The target was archaeal V-type proton ATPase subunit E.

Target sequence: MSGASLEVKRAMLNARKELLDEVNEKAKEAVSQLPADKNLKVLKSVIEKNQANNSRISSNKKDEPVVRKLTKLTYSGEINCIGGVIIENENRTEYLDLRYETILKKVSERSLKQVSDILFG

Starting binder sequence: NFLSPEELSREEKKEKALDIILLWVFLFFSSTKKGGEGVESPEELSEEAKKEVEELVEEVDKRNQ

Structure prediction before any mutation:
Amino acid sequence: MSGASLEVKRAMLNARKELLDEVNEKAKEAVSQLPADKNLKVLKSVIEKNQANNSRISSNKKDEPVVRKLTKLTYSGEINCIGGVIIENENRTEYLDLRYETILKKVSERSLKQVSDILFG
Amino acid sequence: NFLSPEELSREEKKEKALDIILLWVFLFFSSTKKGGEGVESPEELSEEAKKEVEELVEEVDKRNQ
Repeated sequence: MSGASLEVKRAMLNARKELLDEVNEKAKEAVSQLPADKNLKVLKSVIEKNQANNSRISSNKKDEPVVRKLTKLTYSGEINCIGGVIIENENRTEYLDLRYETILKKVSERSLKQVSDILFG
Repeated sequence: NFLSPEELSREEKKEKALDIILLWVFLFFSSTKKGGEGVESPEELSEEAKKEVEELVEEVDKRNQ
């Protein structure tokens, strides 16, 4: 009985994790597939709010032309990401990781209670 | 809708959860604060921001079909 009860609890926890992973993966797909006009709005907002007192910016290859038009920061090179930017100051003592996947990771942590309440509540 | 109440609830729950996640994402993008530290809830977003998120979710769902 207790062995079967433990197995039921483990199966429930695994099912919950699987559903959370599914929803977070859908969010990643949504962000990675932003239409060009929405992607531009996001990049513009992120760059305008974070470029002050900084010197360098990096993005994926697809977004390089857009990023170069949006800022006077030195384009430091291509990075492998689904979207977003990395911004650095001149001495590289400050590093702003504003990649879409980094933001999604922070969001999954911050939203976990709300998402769990909605899914399992 | 022809889904049973329980099935509709599950699919609606997934969509609502996705909406919440994407609201948080756009809140982070819209924030002037690094890392979104000053934001407590997506419910603080305007109705216009919530509408934009819903449109993006629908657009992505169409592309994934």

All structures and changes in binding were predicted by computation, and none was confirmed by measurement.

The first variant changed binder lysine 16 to valine, alanine 17 to leucine and glutamate 37 to arginine. In the first helix, Lys16 had grazed target Ile118 and Ala17 had rested against target Leu119, while the loop residue Glu37 had no stable partner. According to the model, these mutations likely diminished binding greatly, and they were discarded. No reliable complex emerged. Leucine may have been too bulky for the space alanine filled, although it was not tested separately.

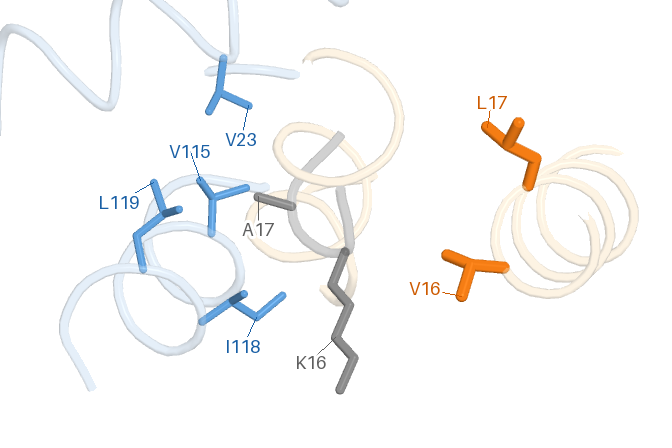
Binder alanine 17 to leucine and lysine 16 to valine, overlaid on the earlier pose near target Ile118 and Leu119, with old side chains gray, new ones orange and target residues blue. Throughout, dashed lines are the polar contacts of just the one model drawn; a bond that most other predictions lack is treated as absent in the text.

The next variant changed isoleucine 21 to valine and, in the second helix, lysine 51 to glutamate and glutamate 52 to aspartate. Ile21 had contacted target Val23, Ala27 and Val115, Glu52 had brushed target Lys41, and Lys51 had no lasting contact. Their predicted effect was to strengthen binding, and this became the best design so far. Val21 retained only target Ala27, neither new acidic residue found a steady partner, and binder Lys14 lost target Val23. The contacts did not explain the gain.

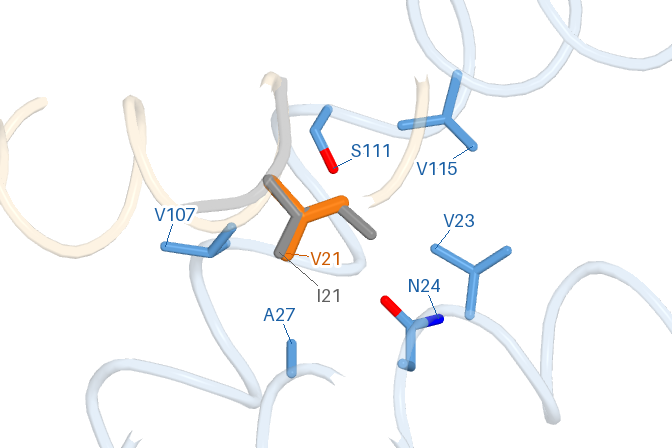
Binder isoleucine 21 to valine, with target Val23, Ala27 and Val115.

Three mutations in the first helix followed: lysine 13 to asparagine, leucine 18 to arginine and valine 21 to leucine. Lys13 had lain against target Ile118 and Leu119, Leu18 against target Lys26 and Ala27, and Val21 against target Ala27. This variant was predicted to bind much worse and was dropped. Leu21 reached more of the target, including Val23, Asn24, Ser108 and Val115, but Asn13 kept only glancing contacts. Arg18 placed a positive charge beside target Lys26, so repulsion may have contributed.

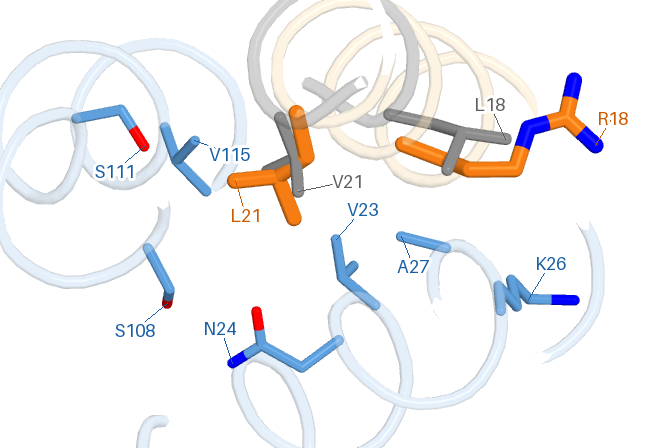
Binder valine 21 to leucine and leucine 18 to arginine, with target Val23, Lys26, Ala27 and Val115.

Another variant changed lysine 34 to arginine and valine 39 to asparagine in the loop, and glutamate 59 to aspartate in the second helix. Lys34 had contacted target Leu96, Val39 had skimmed target Arg110, and Glu59 had no regular partner. Modelled binding held about steady, and the mutations were not kept. Arg34 only grazed target Ala52, Asn39 and Asp59 made no stable contacts, and binder Glu55 met target Lys38. The lost loop contacts were probably peripheral.

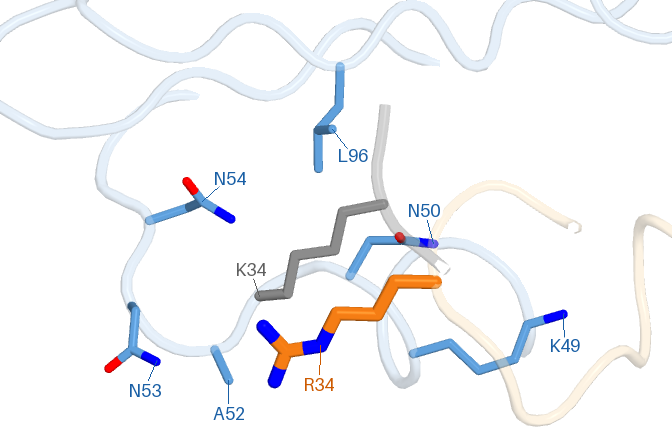
Binder lysine 34 to arginine, with target Ala52 and Leu96.

Leucine 18 to methionine was combined with glutamate 37 to glutamine and glutamate 59 to alanine. Leu18 had sat against target Lys26 and Ala27, Glu37 had lightly touched target Lys106, and Glu59 had been unengaged. The model indicated that binding likely weakened, so the variant was set aside. Met18 kept the same partners, Gln37 brushed target Arg110 and Ala59 met target Lys38. Binder Phe28 lost target Val107, though neighboring residues gained contacts. Removing negative charge near target lysines may have been unfavorable.

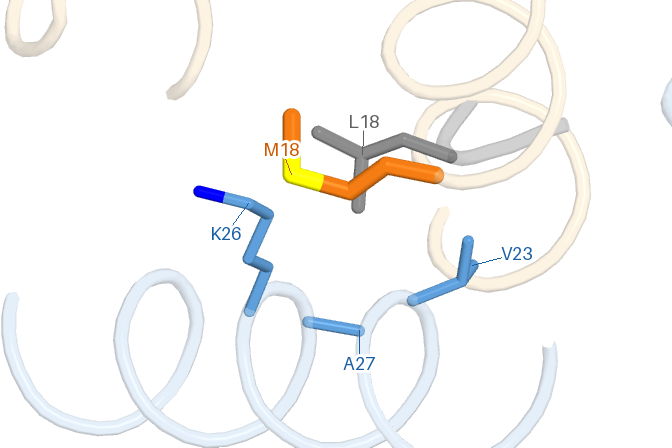
Binder leucine 18 to methionine, with target Lys26 and Ala27.

Phenylalanine 26 to tyrosine was tested alone, at a first-helix position that had contacted target Val42. What it did to computed binding was strengthen it, giving a new best design so far. Tyr26 only lightly touched target Leu34, Lys38 and Val42, while binder Glu55 gained contact with target Lys38. The added hydroxyl may have suited this partly polar site, but no hydrogen bond appeared to account for the improvement.

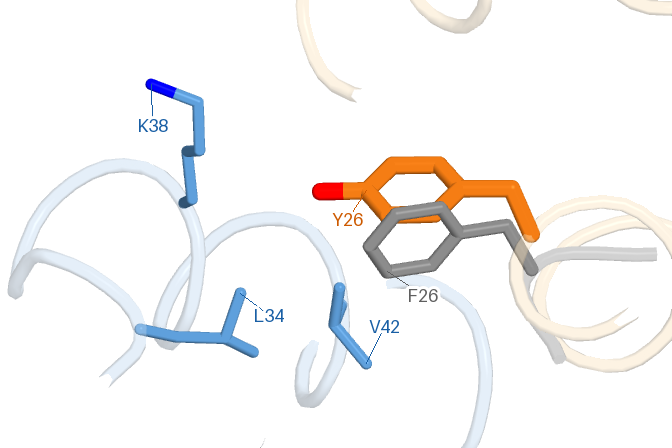
Binder phenylalanine 26 to tyrosine, with target Leu34, Lys38 and Val42.

The next variant changed leucine 18 to aspartate, glutamate 55 to glutamine and leucine 56 to glutamine. Leu18 had contacted target Lys26 and Ala27. In the second helix, Glu55 had formed a salt bridge with target Lys38, and Leu56 had packed against target Leu34 and Lys38. The variant was expected to bind far worse and was rejected. Asp18 paired with target Lys26 and Gln56 kept its neighbors, but Gln55 disengaged. The binder shifted, and its Lys14 lost a salt bridge to target Glu22. The new charge pair probably could not offset the broken ones and the replacement of hydrophobic leucines.

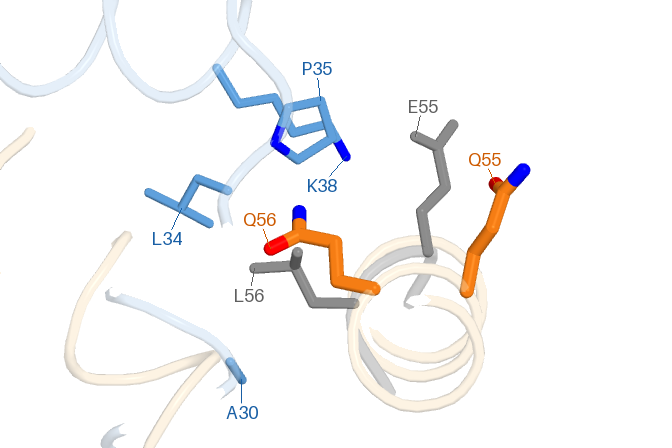
Binder leucine 56 to glutamine and glutamate 55 to glutamine, with target Leu34 and Lys38.

Glutamate 37 to glutamine, aspartate 52 to glutamine and arginine 63 to glutamate came next. Glu37 had no steady partner, Asp52 by now contacted target Lys38 and formed a salt bridge with target Lys41, and Arg63 had hydrogen-bonded to target Gln33. Predicted binding dropped sharply, and the mutations were abandoned. The binder could not be placed with confidence. Gln52 lacked the charge to pair with target Lys41, and Glu63 may have been repelled by target Glu29.

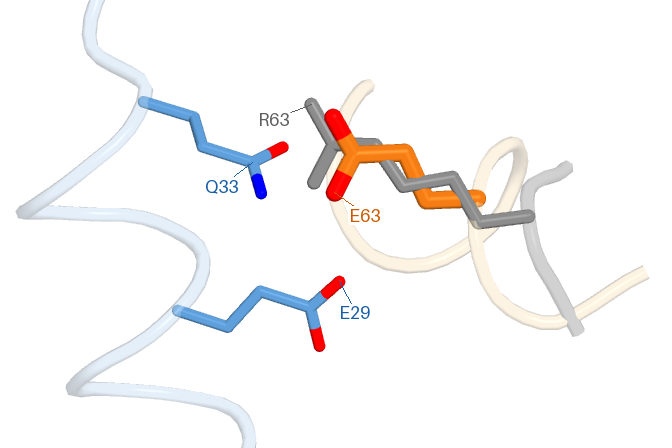
Binder arginine 63 to glutamate, overlaid on the earlier pose near target Glu29 and Gln33.

Glutamate 15 to lysine was tested with two reversions, valine 21 to isoleucine and tyrosine 26 to phenylalanine. Glu15 had no stable contact, Val21 had touched target Ala27, and Tyr26 had grazed target Leu34, Lys38 and Val42. By the model's account, binding likely changed little, and Val21 and Tyr26 were retained. Ile21 added target Val23, Asn24 and Val115, Phe26 rested on target Val42, and Lys15 stayed free. The preferences at positions 21 and 26 therefore appeared to depend on the surrounding sequence.

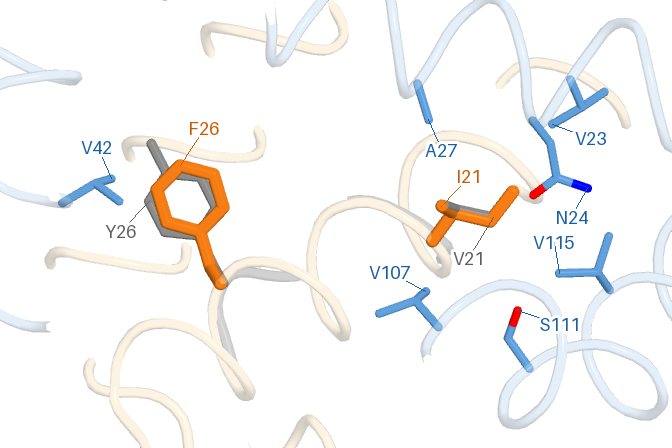
Binder valine 21 to isoleucine and tyrosine 26 to phenylalanine, with target Val23, Ala27, Val42 and Val115.

A further variant changed valine 25 to isoleucine, phenylalanine 29 to methionine and aspartate 52 to asparagine. Val25 had contacted target Val107, and Asp52 had paired with target Lys41. Phe29 had nestled among target Val42, Val46, Tyr100 and Ile103, with a backbone hydrogen bond to target Ser45. The computed effect was a large weakening of binding, and none was kept. No dependable pose was found. Methionine may have filled the hydrophobic pocket less well than a rigid ring, and asparagine could not form the salt bridge.

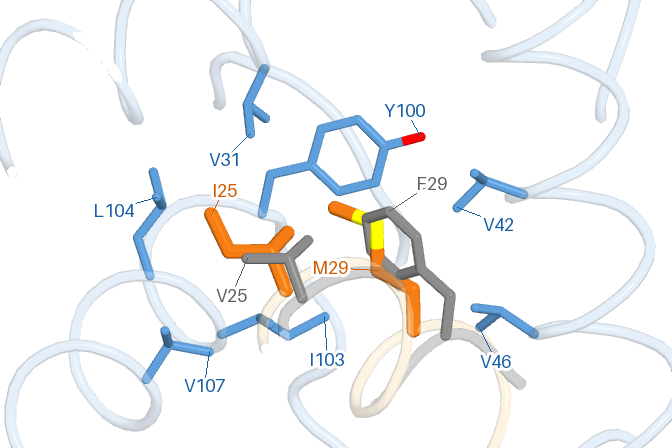
Binder phenylalanine 29 to methionine and valine 25 to isoleucine, with target Val42, Tyr100, Ile103 and Val107.

Lysine 14 to glutamate was joined by tryptophan 24 to isoleucine and tyrosine 26 to arginine. Lys14 had contacted target Leu19 and Val23 and paired with target Glu22. Trp24 had covered target Val107, Arg110 and Ser111 and hydrogen-bonded to target Gln114, while Tyr26 had lain loosely near target Val42. This variant was predicted to bind worse and was not adopted. The pose shifted, Ile24 moved to target Ala27, and Glu14 and Arg26 lacked steady partners. Charge reversal beside target Glu22 and loss of the large indole ring were both plausible causes.

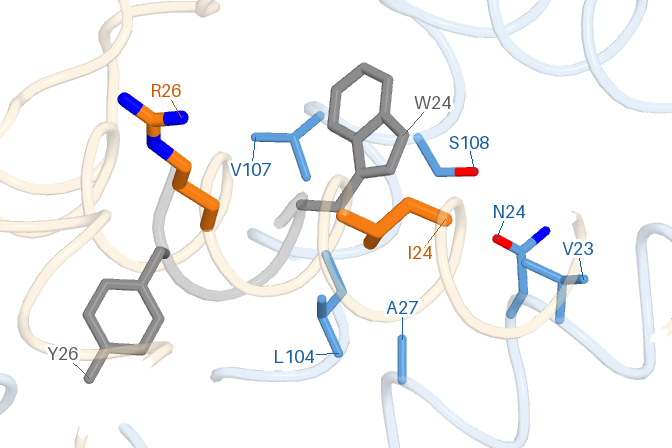
Binder tryptophan 24 to isoleucine and tyrosine 26 to arginine, with the old binder overlaid on the new pose near target Ala27 and Val107.

The following variant changed leucine 23 to glutamate in the first helix, and glutamate 47 to proline and asparagine 64 to histidine in the second. Only Asn64 had touched the target, lightly, at Lys26. Binding rose in the model, and this became the best design so far. His64 packed against target Lys26 and hydrogen-bonded to target Glu29. Binder Arg63 gained a salt bridge to that glutamate and Tyr26 settled onto target Val42, although binder Lys14 approached the like-charged target Lys26. The polar contacts may have secured the helix end, but Glu23 and Pro47, still without partners, could have helped indirectly.

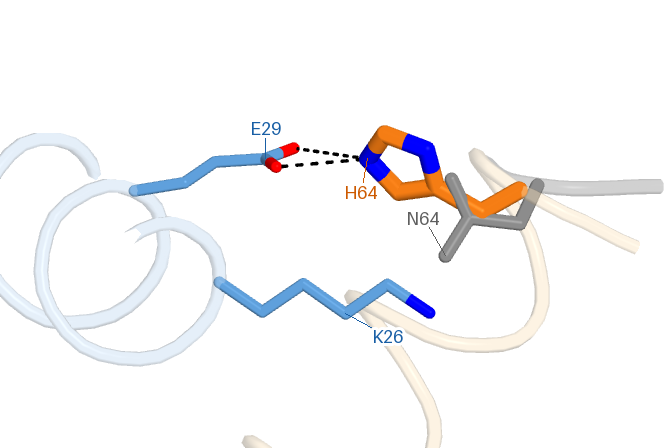
Binder asparagine 64 to histidine, with target Lys26 and Glu29.

Valine 21 to leucine, valine 25 to alanine and aspartate 52 to glutamate were then combined. Val21 had contacted target Ala27, Val25 target Val107, and Asp52 target Lys38 and Lys41. The model suggested that binding was likely much diminished, and the variant was discarded. It gave no trustworthy complex. Alanine may have left a gap at target Val107, and leucine may have fitted position 21 less well than the beta-branched valine or isoleucine.

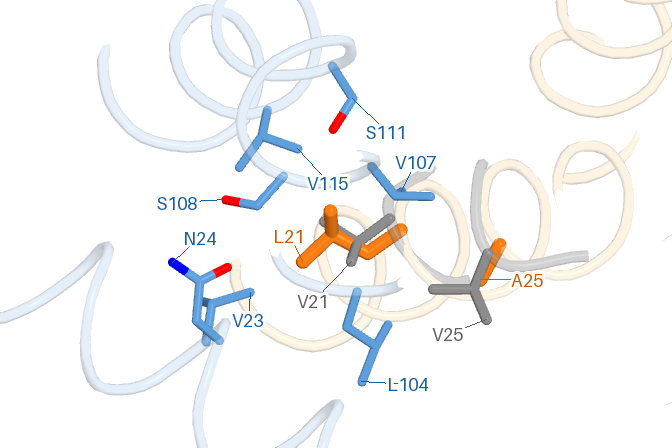
Binder valine 21 to leucine and valine 25 to alanine, with target Val23, Val107 and Val115.

Another variant changed lysine 13 to alanine, leucine 27 to glutamine and glutamate 44 to glycine. Lys13 had lain along target Ile118 and Leu119, whereas Leu27 in the first helix and Glu44 in the loop had no steady target contacts. Their effect was to weaken predicted binding greatly, and they were dropped. The pose became uncertain. Alanine lacks the long aliphatic stretch of lysine, though any of the mutations could have been responsible.

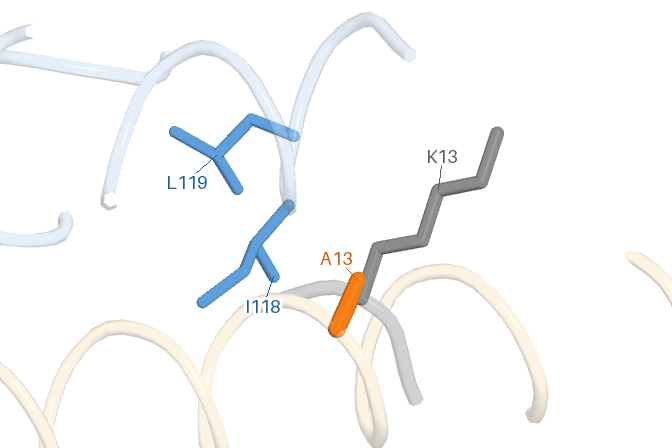
Binder lysine 13 to alanine, with target Ile118 and Leu119.

Leucine 27 to glutamine was then tested alone, with Leu27 again lacking a stable target partner. This variant was predicted to bind far worse and was also rejected. No reliable pose was obtained, so this mutation could by itself have accounted for the preceding result. Interface contacts offered no explanation, but the leucine may have supported the binder's own fold.

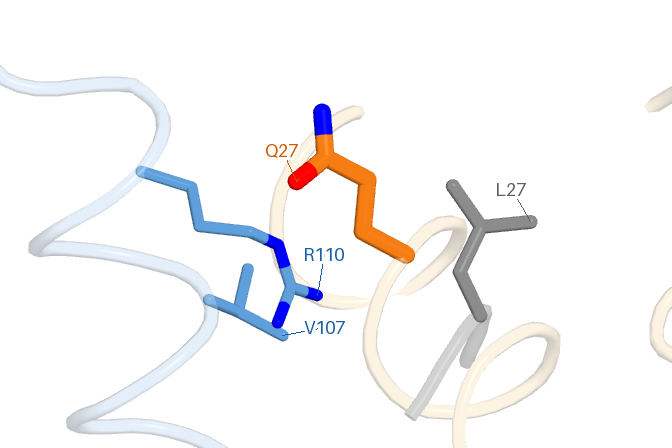
Binder leucine 27 to glutamine, with target Val107 and Arg110.

Glutamate 48 to arginine altered a second-helix residue that had formed a salt bridge with target Lys41. Computed binding fell steeply, and Glu48 was retained. The model could not settle on a complex. The charge reversal probably replaced attraction to target Lys41 with repulsion.

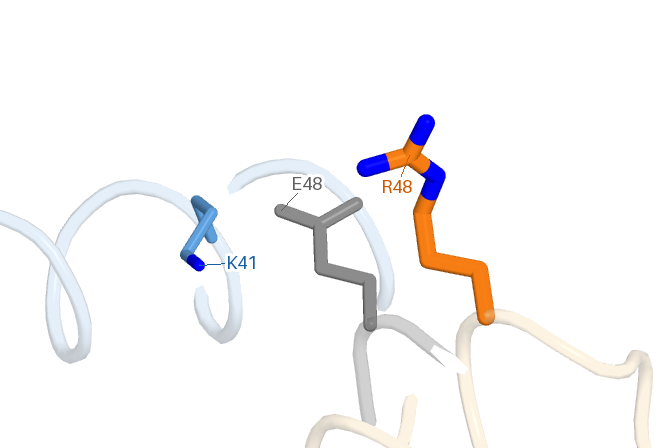
Binder glutamate 48 to arginine, overlaid on the earlier pose near target Lys41.

Asparagine 1 to serine changed the binder's N-terminal residue, which had no lasting target contact. According to the model, it likely had little effect on binding, and it was not carried forward. Ser1 also remained free, consistent with a position outside the interface.

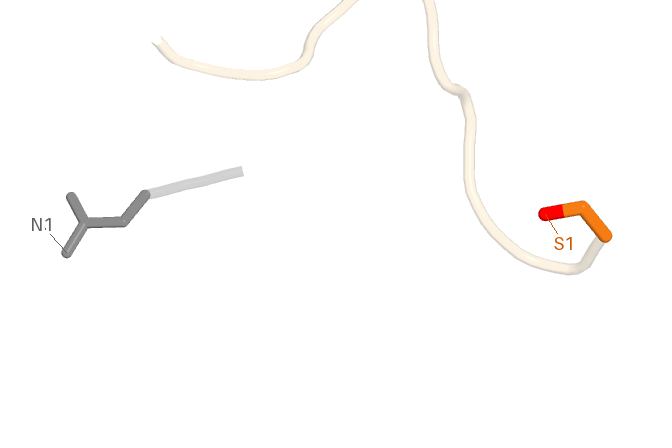
Binder asparagine 1 to serine, with the old binder overlaid on the new pose and no target residue close enough to draw.

Lysine 13 to leucine was combined with tryptophan 24 to tyrosine and arginine 63 to asparagine. Lys13 had contacted target Ile118 and Leu119. Trp24 had packed against target Val107 and Ser111 and hydrogen-bonded to target Gln114, and Arg63 had engaged target Glu29 and Gln33. The modelled effect was a large loss of binding, and the variant was set aside. The binder took a different pose, with Leu13 on target Leu19, Tyr24 on target Val23, Ala27, Ser108 and Val115, and Asn63 just reaching target Gln33. Both replacements of Trp24 had accompanied a moved binder, suggesting that tryptophan helped fix its position.

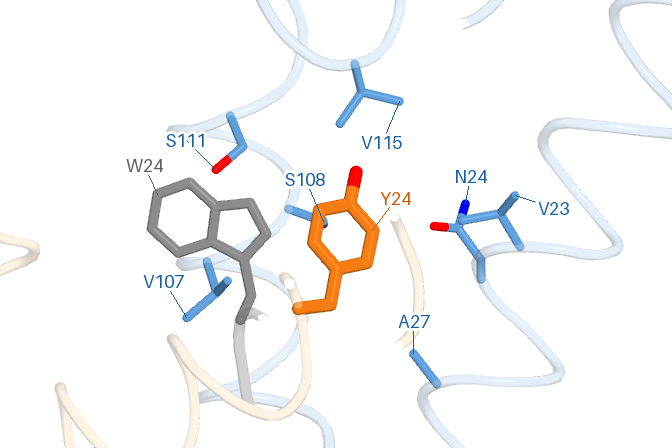
Binder tryptophan 24 to tyrosine, with the old binder overlaid on the new pose near target Val23, Ala27, Ser108 and Val115.

The next variant changed phenylalanine 28 to methionine, glycine 38 to alanine and arginine 63 to alanine. Phe28 had lain against target Ile103, Lys106, Val107 and Arg110, Gly38 in the loop had grazed target Arg110, and Arg63 had bonded to target Glu29 and Gln33. It was predicted to bind much worse and was not kept. No credible pose remained. Losing the broad aromatic face and the arginine's polar bonds may have loosened both helices.

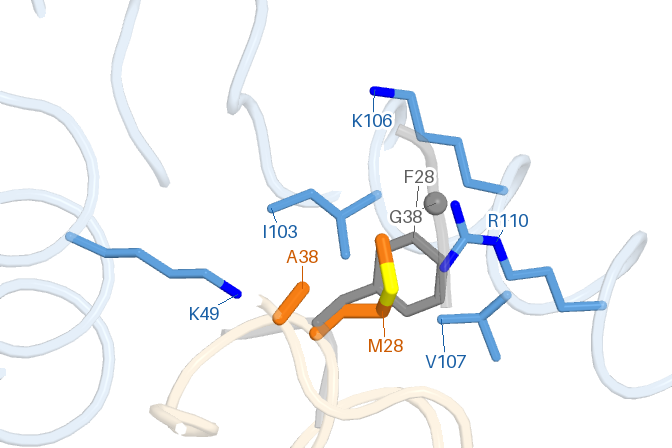
Binder phenylalanine 28 to methionine and glycine 38 to alanine, with target Ile103, Lys106, Val107 and Arg110.

The best design overall carried Val21, Glu23, Tyr26, Pro47, Glu51, Asp52 and His64. It was predicted to bind far better than the starting design, with a confidently modelled interface.

Final binder sequence: NFLSPEELSREEKKEKALDIVLEWVYLFFSSTKKGGEGVESPEELSPEAKEDVEELVEEVDKRHQ

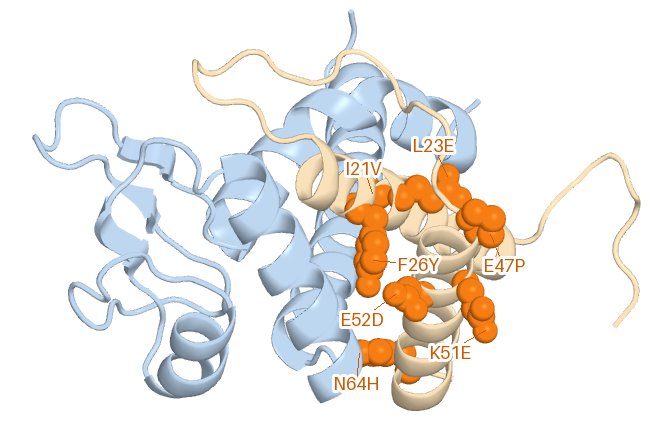
The final complex, with the target pale blue, the binder pale orange and side chains that differ from the start as orange spheres.

The predictions favored a largely hydrophobic first helix, with binder Trp24 at target Val107 and Gln114, Phe28 along target Ile103 to Arg110, and Phe29 among target Val42, Val46 and Tyr100. Around these rings, they favored compact side chains at binder positions 17, 21 and 25, leucine at 18, and tyrosine at 26 by a margin that depended on context. Binder Lys13 lay against target Ile118 and Leu119, and Lys14 paired with target Glu22. On the second helix, the predictions favored acidic residues at 48, 52 and 55 facing target Lys38 and Lys41, Leu56 against target Leu34, and Arg63 and His64 near target Glu29.

Most of these preferences were inferred from combined mutations. The clearest changes to avoid, each tested alone, were a positive charge at binder position 48 and glutamine in place of Leu27. Variants that replaced the central aromatic rings, put leucine at 21 or removed salt bridges also fared poorly in the predictions, even when they gained contacts elsewhere.